# A nanobody against PurS, one mutant at a time

The only cysteine in our target sits in a strand, between a glutamine and a pair of isoleucines. That target is PurS, a subunit of bacterial phosphoribosylformylglycinamidine synthase, an enzyme of purine synthesis. The binder is a nanobody of 126 residues.

Target sequence: MTKVQIVVTVRKGTLDPEARTIRRALRKSGADIDDLKVGKWFEVEFPNLNKEEALKEAEKIAKNVLSNPVVHQCIIKES

Starting nanobody: QVQLVESGGGLVQAGGSLRLSCAASGRTISDLSVGWFRQAQGKEREFVATINPGTGSTYYTNSVKGRFTISRDDATNTVYLQMNSLKPEDTAIYYCAATDELIVGDDADADLFDYWGQGTQVTVSS

Here is the predicted structure of the unmutated complex.
């Protein structure tokens, strides 16, 4: 069994209203921050794939199902 | 502990071609995501292209699709950027960058990359 982590974020330069709202709230609360990014974290378990096979499949899932490569970027790593 | 050295920059006329090289040492290049970024005078560094480890999947920023090709030669531990149909707008310092993580997307954030080369100047005259 192989676990793979996928993090999906909005591309630089694309509007992210959730991140903007949270940044504003943090600054109002007194936090001295430069920036904040928001993303979704996924962990996919593959019962029958080895490391190499799981990373290949995770790239397909990230590209085709979990994100839109035009507006998102993804980081994929083995757990 | 990876070192990246770019080469192949220079002066070229619009419509011409140039091939950049990024030679890596300290790590096997095929184990890394390797990308090219560029920075024009007075502008922020922008993503150009990446090639992922293992799969060899490639991603390109929209303005270079169809004109630039990223490739990898495992025998020489080198990544290339073949730049065809060059335009004055392509004038910039080109940086090679690498990270351990697999990158998906046509506009990767520079903050995702841990290792950087010194840059090579590309100048495209009209």
């Amino acid at each position: 069994m192989t676990k793979v982590q996928i993090v999906v974020t909005v591309r630089k330069g694309t509007l992210d209203p959730e991140a903007r709202t949270i940044r504003r709230a943090l600054r109002k609360s007194g936090a001295d921050i430069d920036d904040l990014k928001v993303g979704k974290w996924f962990e996919v378990e593959f019962p029958n794939l080895n490391k190499e096979e799981a990373l290949k499949e995770a790239e397909k899932i990230a590209k085709n199902v979990l994100s839109n490569p035009v507006v998102h970027q993804c980081i994929i790593k083995e757990s | 502990q990876v070192q990246l050295v770019e080469s192949g920059g220079g002066l070229v006329q619009a419509g011409g071609s140039l091939r950049l090289s990024c030679a890596a040492s300290g790590r096997t290049i095929s184990d890394l995501s390797v990308g090219w970024f560029r920075q024009a005078q007075g502008k922020e560094r922008e993503f150009v292209a990446t090639i992922n480890p293992g799969t060899g999947s490639t991603y390109y920023t929209n303005s270079v699709k169809g004109r630039f090709t990223i490739s990898r030669d495992d025998a020489t531990n080198t990544v290339y950027l073949q730049m065809n149909s060059l335009k004055p707008e392509d004038t910039a310092i080109y940086y090679c960058a690498a990270t351990d993580e697999l990158i998906v997307g046509d506009d990767a954030d520079a903050d995702l990359f841990d290792y950087w080369g010194q840059g090579t100047q590309v100048t495209v005259s009209s």

Nothing here is measured in a lab: every structure and every effect is a computed prediction. Residues are numbered sequentially along each chain, without an antibody numbering scheme. All changes are in the binder, and each mutant is built from, and compared with, the best design so far. At first that is the starting nanobody, which has no reliable modelled position on the target.

## I103Q + G105M + D107T

With these three changes in CDR3, predicted affinity falls. They replace a hydrophobic side chain, a flexible glycine and a negative charge all at once. Neither version docks convincingly, so contacts cannot explain the decline, and no single change can be blamed.

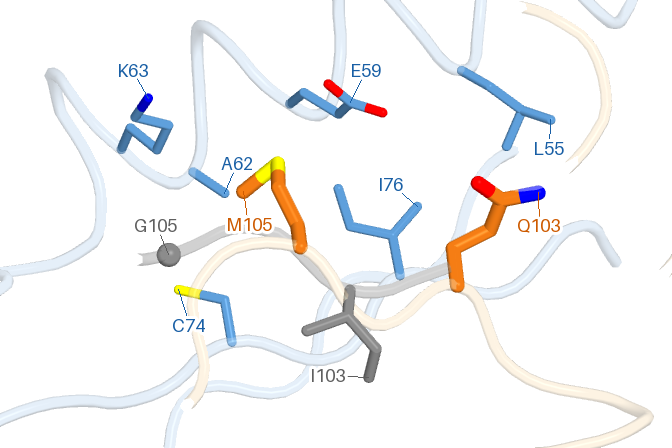
G105M and I103Q near target Glu59, Lys63, Cys74 and Ile76, with the old binder laid onto the new pose, old side chains gray, new ones orange and target residues blue. These views use one predicted model apiece and draw its polar contacts as dashes; the text counts only contacts that most of the models share.

## L102K

L102K, also in CDR3, is predicted to diminish binding. A hydrophobic leucine becomes a long, charged lysine, but the placement remains too uncertain to say what either touches.

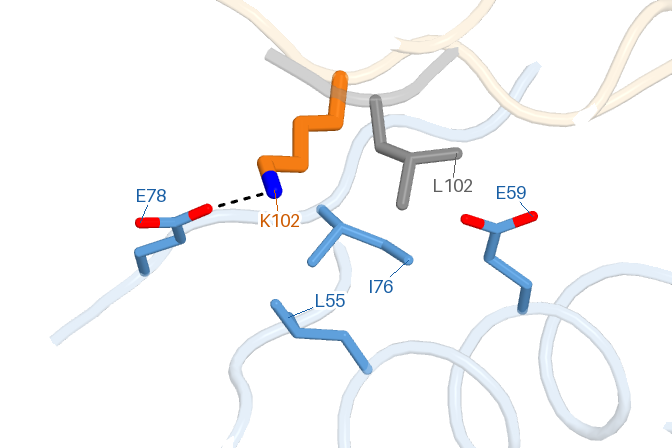
L102K with target Leu55, Glu59, Ile76 and Glu78.

## Y59R

When binder Tyr59 in CDR2 becomes arginine, computed binding goes down. Again there is no dependable pose to interpret, and we keep the starting sequence.

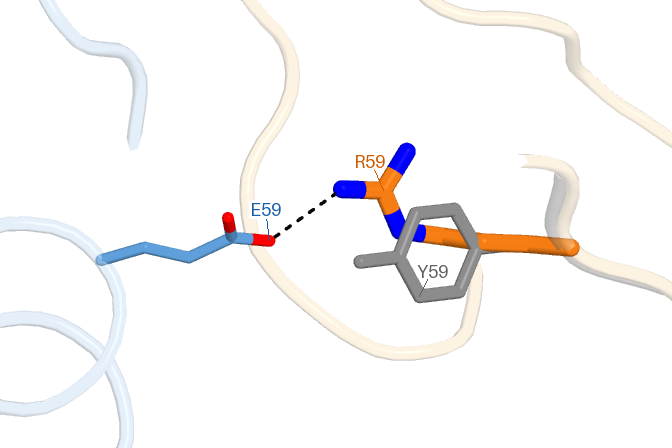
Y59R near target Glu59, with the old binder laid onto the new pose.

## G105S

G105S makes the modelled interaction much stronger. The nanobody now takes up a definite position, with its CDR3 residue Ser105 resting against Gln73 on a target strand. Serine adds a small polar side chain and allows fewer backbone shapes than glycine, so it may help the loop settle along that strand. This mutant becomes the best design so far.

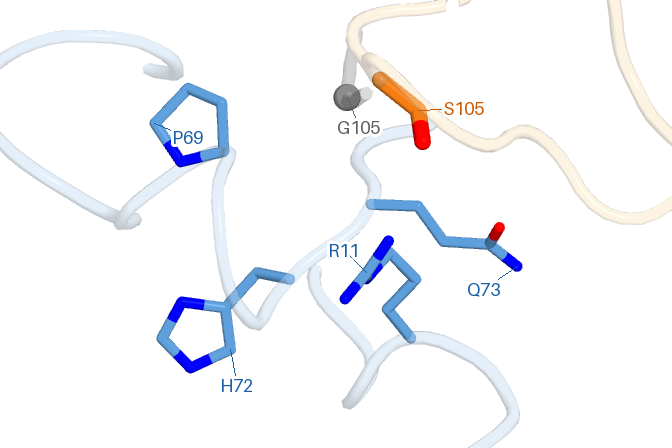
G105S with target Arg11, Pro69, His72 and Gln73.

## D109E

Predicted affinity holds steady with D109E in CDR3. Binder Asp109 lies against target Lys12 and Gln73, forms a salt bridge with Lys37, and makes a backbone hydrogen bond to Gln73. Glutamate keeps all of this except the packing on Gln73. Either acid apparently suits these lysines, and Asp109 stays.

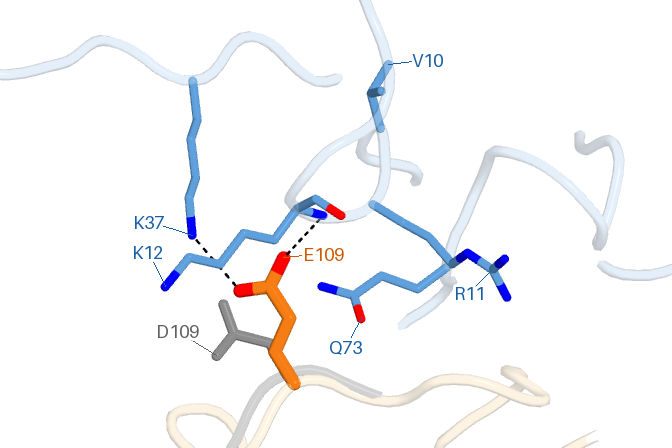
D109E with target Arg11, Lys12, Lys37 and Gln73.

## D109H

Histidine at the same position decreases predicted affinity. Of the aspartate's target contacts, it keeps only the one with Lys12. Nearby, binder Ser105 gains a hydrogen bond to target Gln73, while the salt bridge to target Arg11 passes from binder Asp107 to Asp106. The contrast with glutamate suggests that negative charge is useful at position 109.

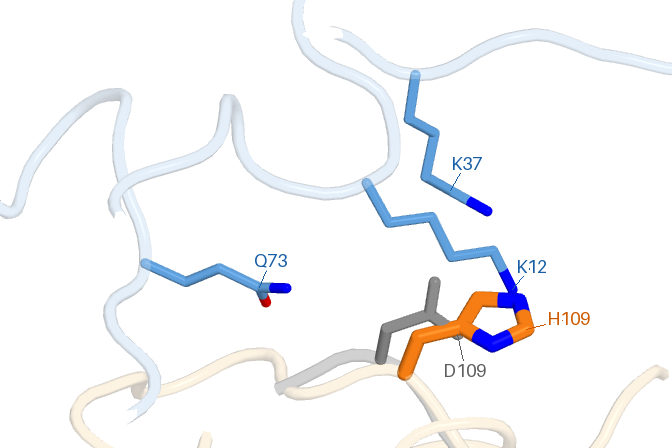
D109H with target Lys12, Lys37 and Gln73.

## S57K

With S57K in CDR2, computed binding drops sharply. Binder Ser57 hydrogen-bonds to Glu59 on a target helix, whereas the lysine mutant has no reliable pose at all. Opposite charges might seem a good match, but lysine is probably too long to reproduce serine's close contact.

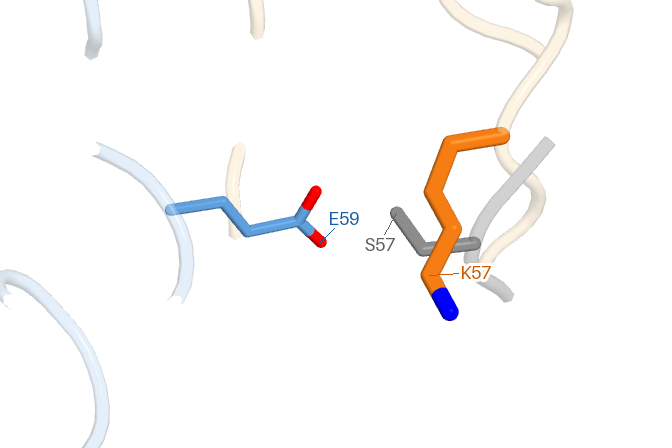
S57K beside target Glu59.

## N52I + V104I + D109P

The modelled interaction gets weaker with this combination. In CDR2, binder Ile52 presses on target Glu59, which the asparagine only grazed, and binder Thr55 gains a hydrogen bond to that glutamate. In CDR3, Ile104 keeps the valine's contacts with target Glu59, Lys63 and Cys74, including a backbone hydrogen bond to the cysteine, and also reaches Ile76.

Binder Pro109, however, touches only target Gln73, and binder Leu102 and Asp107 each lose a packing contact. Proline has neither a charge nor a backbone NH, making it a plausible cause, though this mutant cannot separate the three changes.

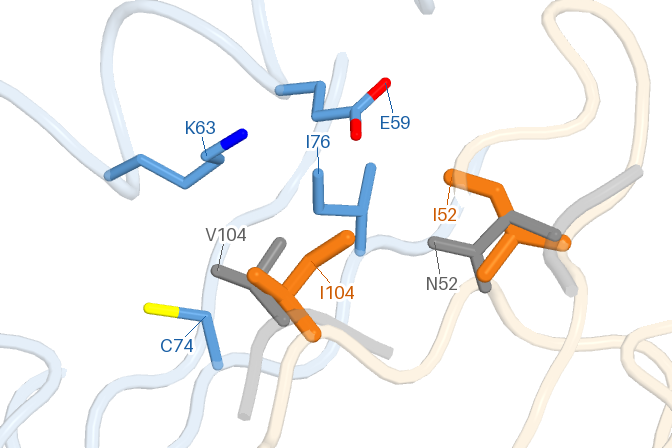
V104I and N52I with target Glu59, Lys63, Cys74 and Ile76.

## S105V

Predicted affinity falls steeply with S105V. The serine's contact with target Gln73 disappears, along with any well-defined pose. Valine is only a little larger, but it is branched and nonpolar, which suggests that this position is particular about shape or polarity.

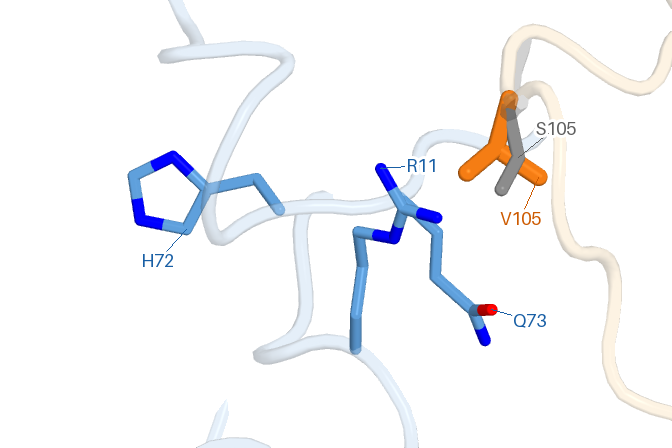
S105V with target Arg11, His72 and Gln73.

## E101G

E101G in CDR3 is predicted to boost binding. Binder Glu101 packs against target Ile75 and Lys77, while glycine merely brushes these two and Ile76. The contacts alone do not explain the gain. Glycine may let the loop fit the strand more easily, or spare a charged group from lying against isoleucine. Gly101 joins Ser105 in the best design so far.

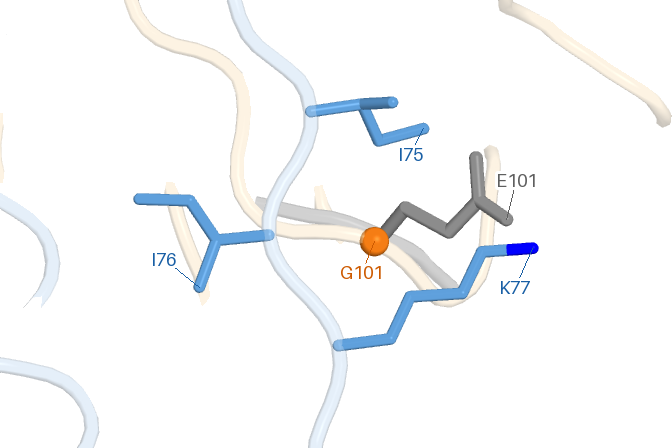
E101G with target Ile75, Ile76 and Lys77.

## S57V

Predicted affinity decreases when binder Ser57 becomes valine. The new side chain still touches target Glu59, but it has no hydroxyl to donate a hydrogen bond. Together with the lysine result, this points to a need for a short hydrogen-bond donor.

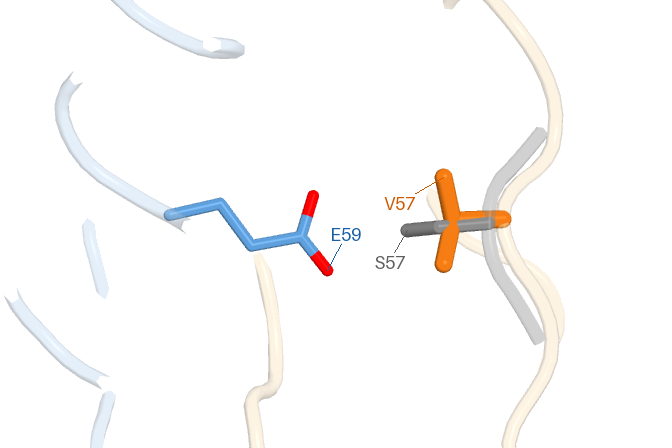
S57V beside target Glu59.

## D100E

D100E in CDR3 leaves computed binding about level. Binder Asp100 has no lasting contact with the target, and the longer glutamate only skims target Ile75 and Lys77. So marginal a contact would be expected to matter little, and Asp100 stays.

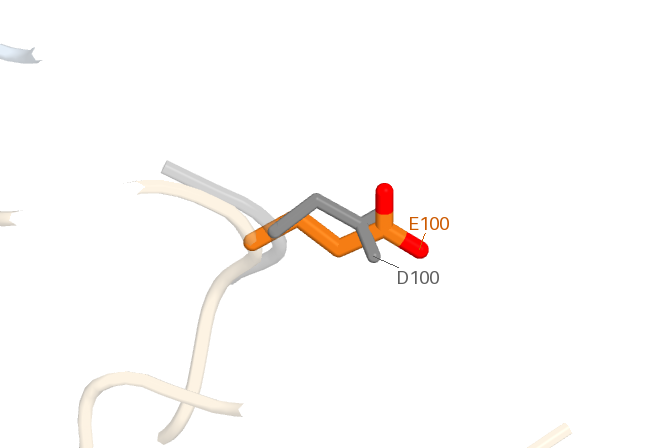
D100E, with no target residue close enough to be drawn.

## G54L + T55I + G101F

Computed binding goes down with these three larger side chains. In CDR2, Leu54 reaches target Lys51, where glycine made no steady contact. Binder Ile55 lies on target Leu55 and Lys56, where threonine only grazed Glu52. In CDR3, Phe101 turns glycine's light touch into packing on target Ile75 and Lys77.

Elsewhere, binder Tyr59 gains contact with target Lys63, and Val104 with Ile76. But binder Ile103 leaves target Ile75, and Leu112 leaves Gln73. New contacts at every changed position do not guarantee a better prediction.

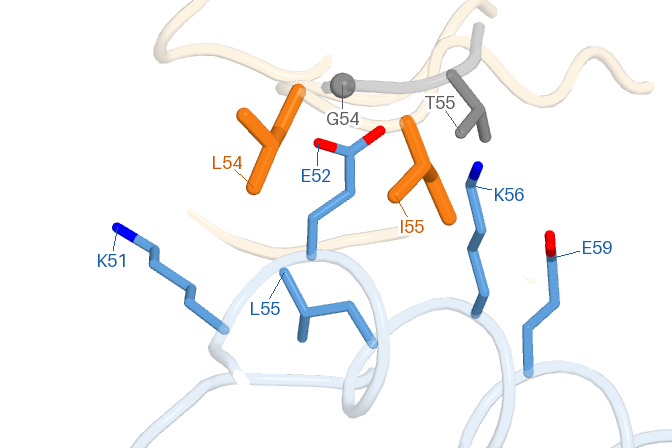
T55I and G54L with target Lys51, Glu52, Leu55, Lys56 and Glu59.

## G54L + T55I + I103V

Pairing the same CDR2 changes with I103V makes predicted affinity rise. Binder Leu54 now meets target Lys51 and Glu52, and binder Ile55 again covers target Leu55 and Lys56. Val103, in CDR3, preserves the isoleucine's contact with target Ile75. The added contacts of binder Tyr59 and Val104 reappear, and binder Asp109 gains one with target Arg11.

Hydrophobic side chains can suit this charged helix because its leucine and the carbon stems of its lysines offer nonpolar surface. This mutant differs from the previous one at both 101 and 103, so we cannot divide up the credit. All three changes enter the best design so far.

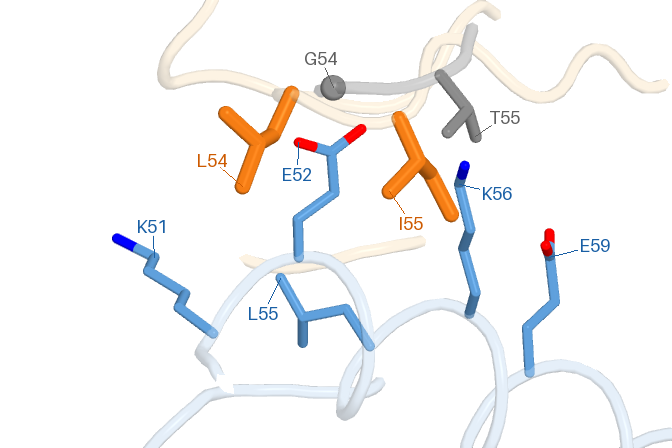
T55I and G54L with target Lys51, Glu52, Leu55, Lys56 and Glu59.

## G101R + S105N + D109Y

These CDR3 changes make the modelled interaction far weaker, and the binder no longer docks reliably. Beforehand, binder Gly101 skims target Ile76 and Lys77, and Ser105 rests on Gln73. Binder Asp109 touches target Arg11, Lys12 and Gln73, hydrogen-bonding to the last two. Each replacement is larger, and the loop becomes more positive beside basic target residues. Either factor could contribute.

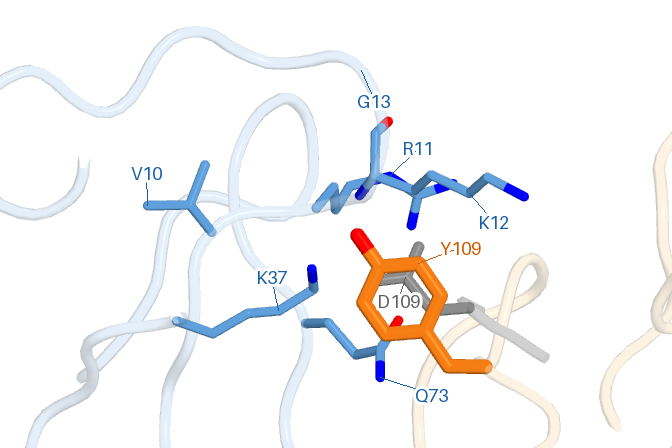
D109Y with target Arg11, Lys12, Lys37 and Gln73.

## G101F

On its own, G101F is predicted to diminish binding greatly. Phenylalanine packs on target Ile75 in place of glycine's faint contacts with Ile76 and Lys77. Binder Val104 gains contact with target Glu59, while Asp109 loses Arg11. The ring may shift the loop in this sequence, and it may also have burdened G54L + T55I + G101F.

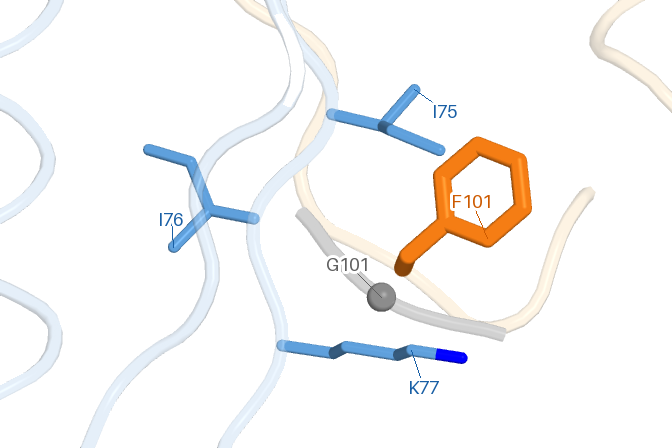
G101F with target Ile75, Ile76 and Lys77.

## N52H

N52H in CDR2 increases predicted affinity. Its direct contact is slight: asparagine grazes target Glu59, and histidine grazes target Leu55. More happens elsewhere. Binder Asp31 in CDR1 forms a salt bridge with target Lys51, binder Leu102 moves from target Leu55 onto Glu59 and Ile76, and binder Tyr59 leaves target Lys63. The benefit is probably indirect, through the way the loops sit. We carry His52 forward.

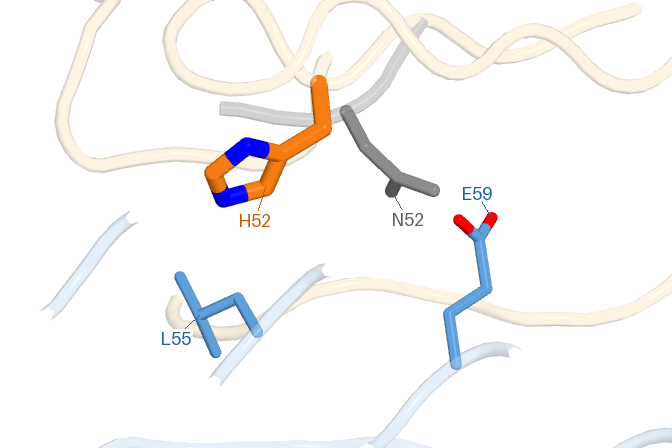
N52H with target Leu55 and Glu59.

## D100E

In this newer background, D100E again leaves predicted affinity essentially unchanged. Both acids make only glancing contact with target Ile75 and Lys77. Binder Leu112 gains packing on Ile75 with no evident benefit, so we retain Asp100.

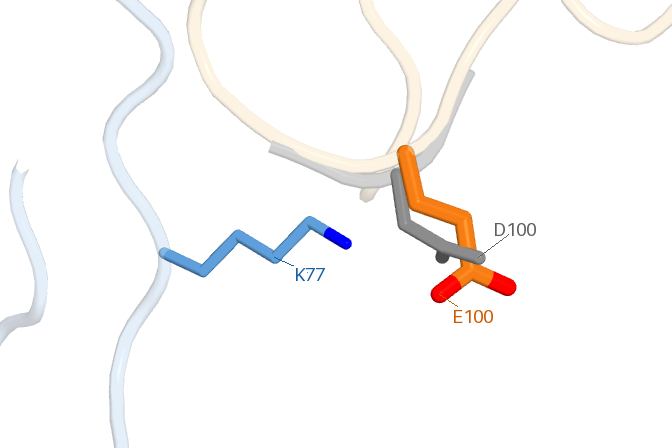
D100E near target Lys77.

## I29V + D100E + G101F

The modelled interaction stays about as strong with this combination. Position 29 in CDR1 makes no steady target contact as either residue. Binder Glu100 turns the aspartate's glancing contact into a salt bridge with target Lys77, and Phe101 packs on Ile75 and Lys77, which glycine only brushed.

Binder Asp106 and Asp109 gain salt bridges with target Arg11 and Lys37 respectively, and Leu112 reaches Ile75. In exchange, binder Asp31 loses its bridge to target Lys51, Val103 leaves Ile75, and Asp109 leaves Arg11. The cost of phenylalanine thus appears to depend on its surroundings, although we cannot tell which difference offsets it. None of these changes is kept.

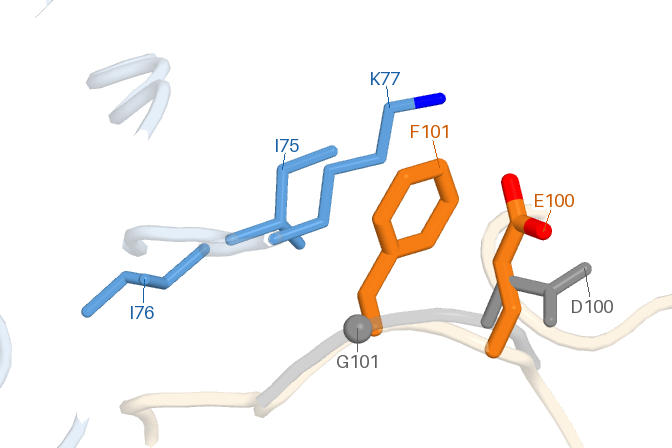
G101F and D100E with target Ile75, Ile76 and Lys77.

## The resulting design

The best design overall is the N52H mutant, which carries N52H + G54L + T55I + E101G + I103V + G105S relative to the start. Its predicted affinity is far higher, and its interface is modelled with confidence.

Final nanobody: QVQLVESGGGLVQAGGSLRLSCAASGRTISDLSVGWFRQAQGKEREFVATIHPLIGSTYYTNSVKGRFTISRDDATNTVYLQMNSLKPEDTAIYYCAATDGLVVSDDADADLFDYWGQGTQVTVSS

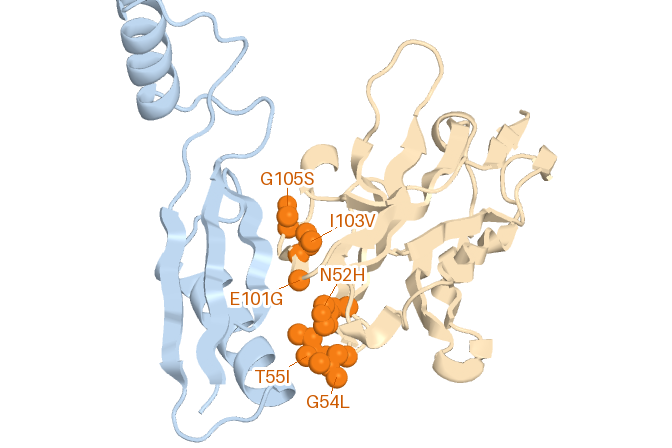
The whole final complex, with the target pale blue, the binder pale orange and the side chains that differ from the start as orange spheres.

## What this target wants from a binder

The predictions favor a CDR3 that runs along the target's cysteine-bearing strand. Binder Leu102 and Val104 form backbone hydrogen bonds with target Ile76 and Cys74 respectively, and the aliphatic side chains at 102 to 104 cover target Ile75 and Ile76. Small residues flank this stretch best: glycine at 101, and serine at 105 against target Gln73.

Further along, the models favor acids facing the target's basic residues. Binder Asp107 pairs with target Arg11, and Asp111 with Lys37. Binder Asp109 hydrogen-bonds to target Lys12 and Gln73, and glutamate does about as well where tested.

On the target helix, the favored design places hydrophobic side chains at binder positions 54 and 55, with histidine at 52. Binder Ser57 and Tyr59 offer hydroxyls to target Glu59, and binder Asp31 pairs with target Lys51.

The predictions argue against lysine or valine at binder position 57, valine at 105, and losing the acid at 109. Phenylalanine at 101 is risky, and no mutant carrying it improves predicted binding. Added contacts are worth little if they unsettle those the loops already make.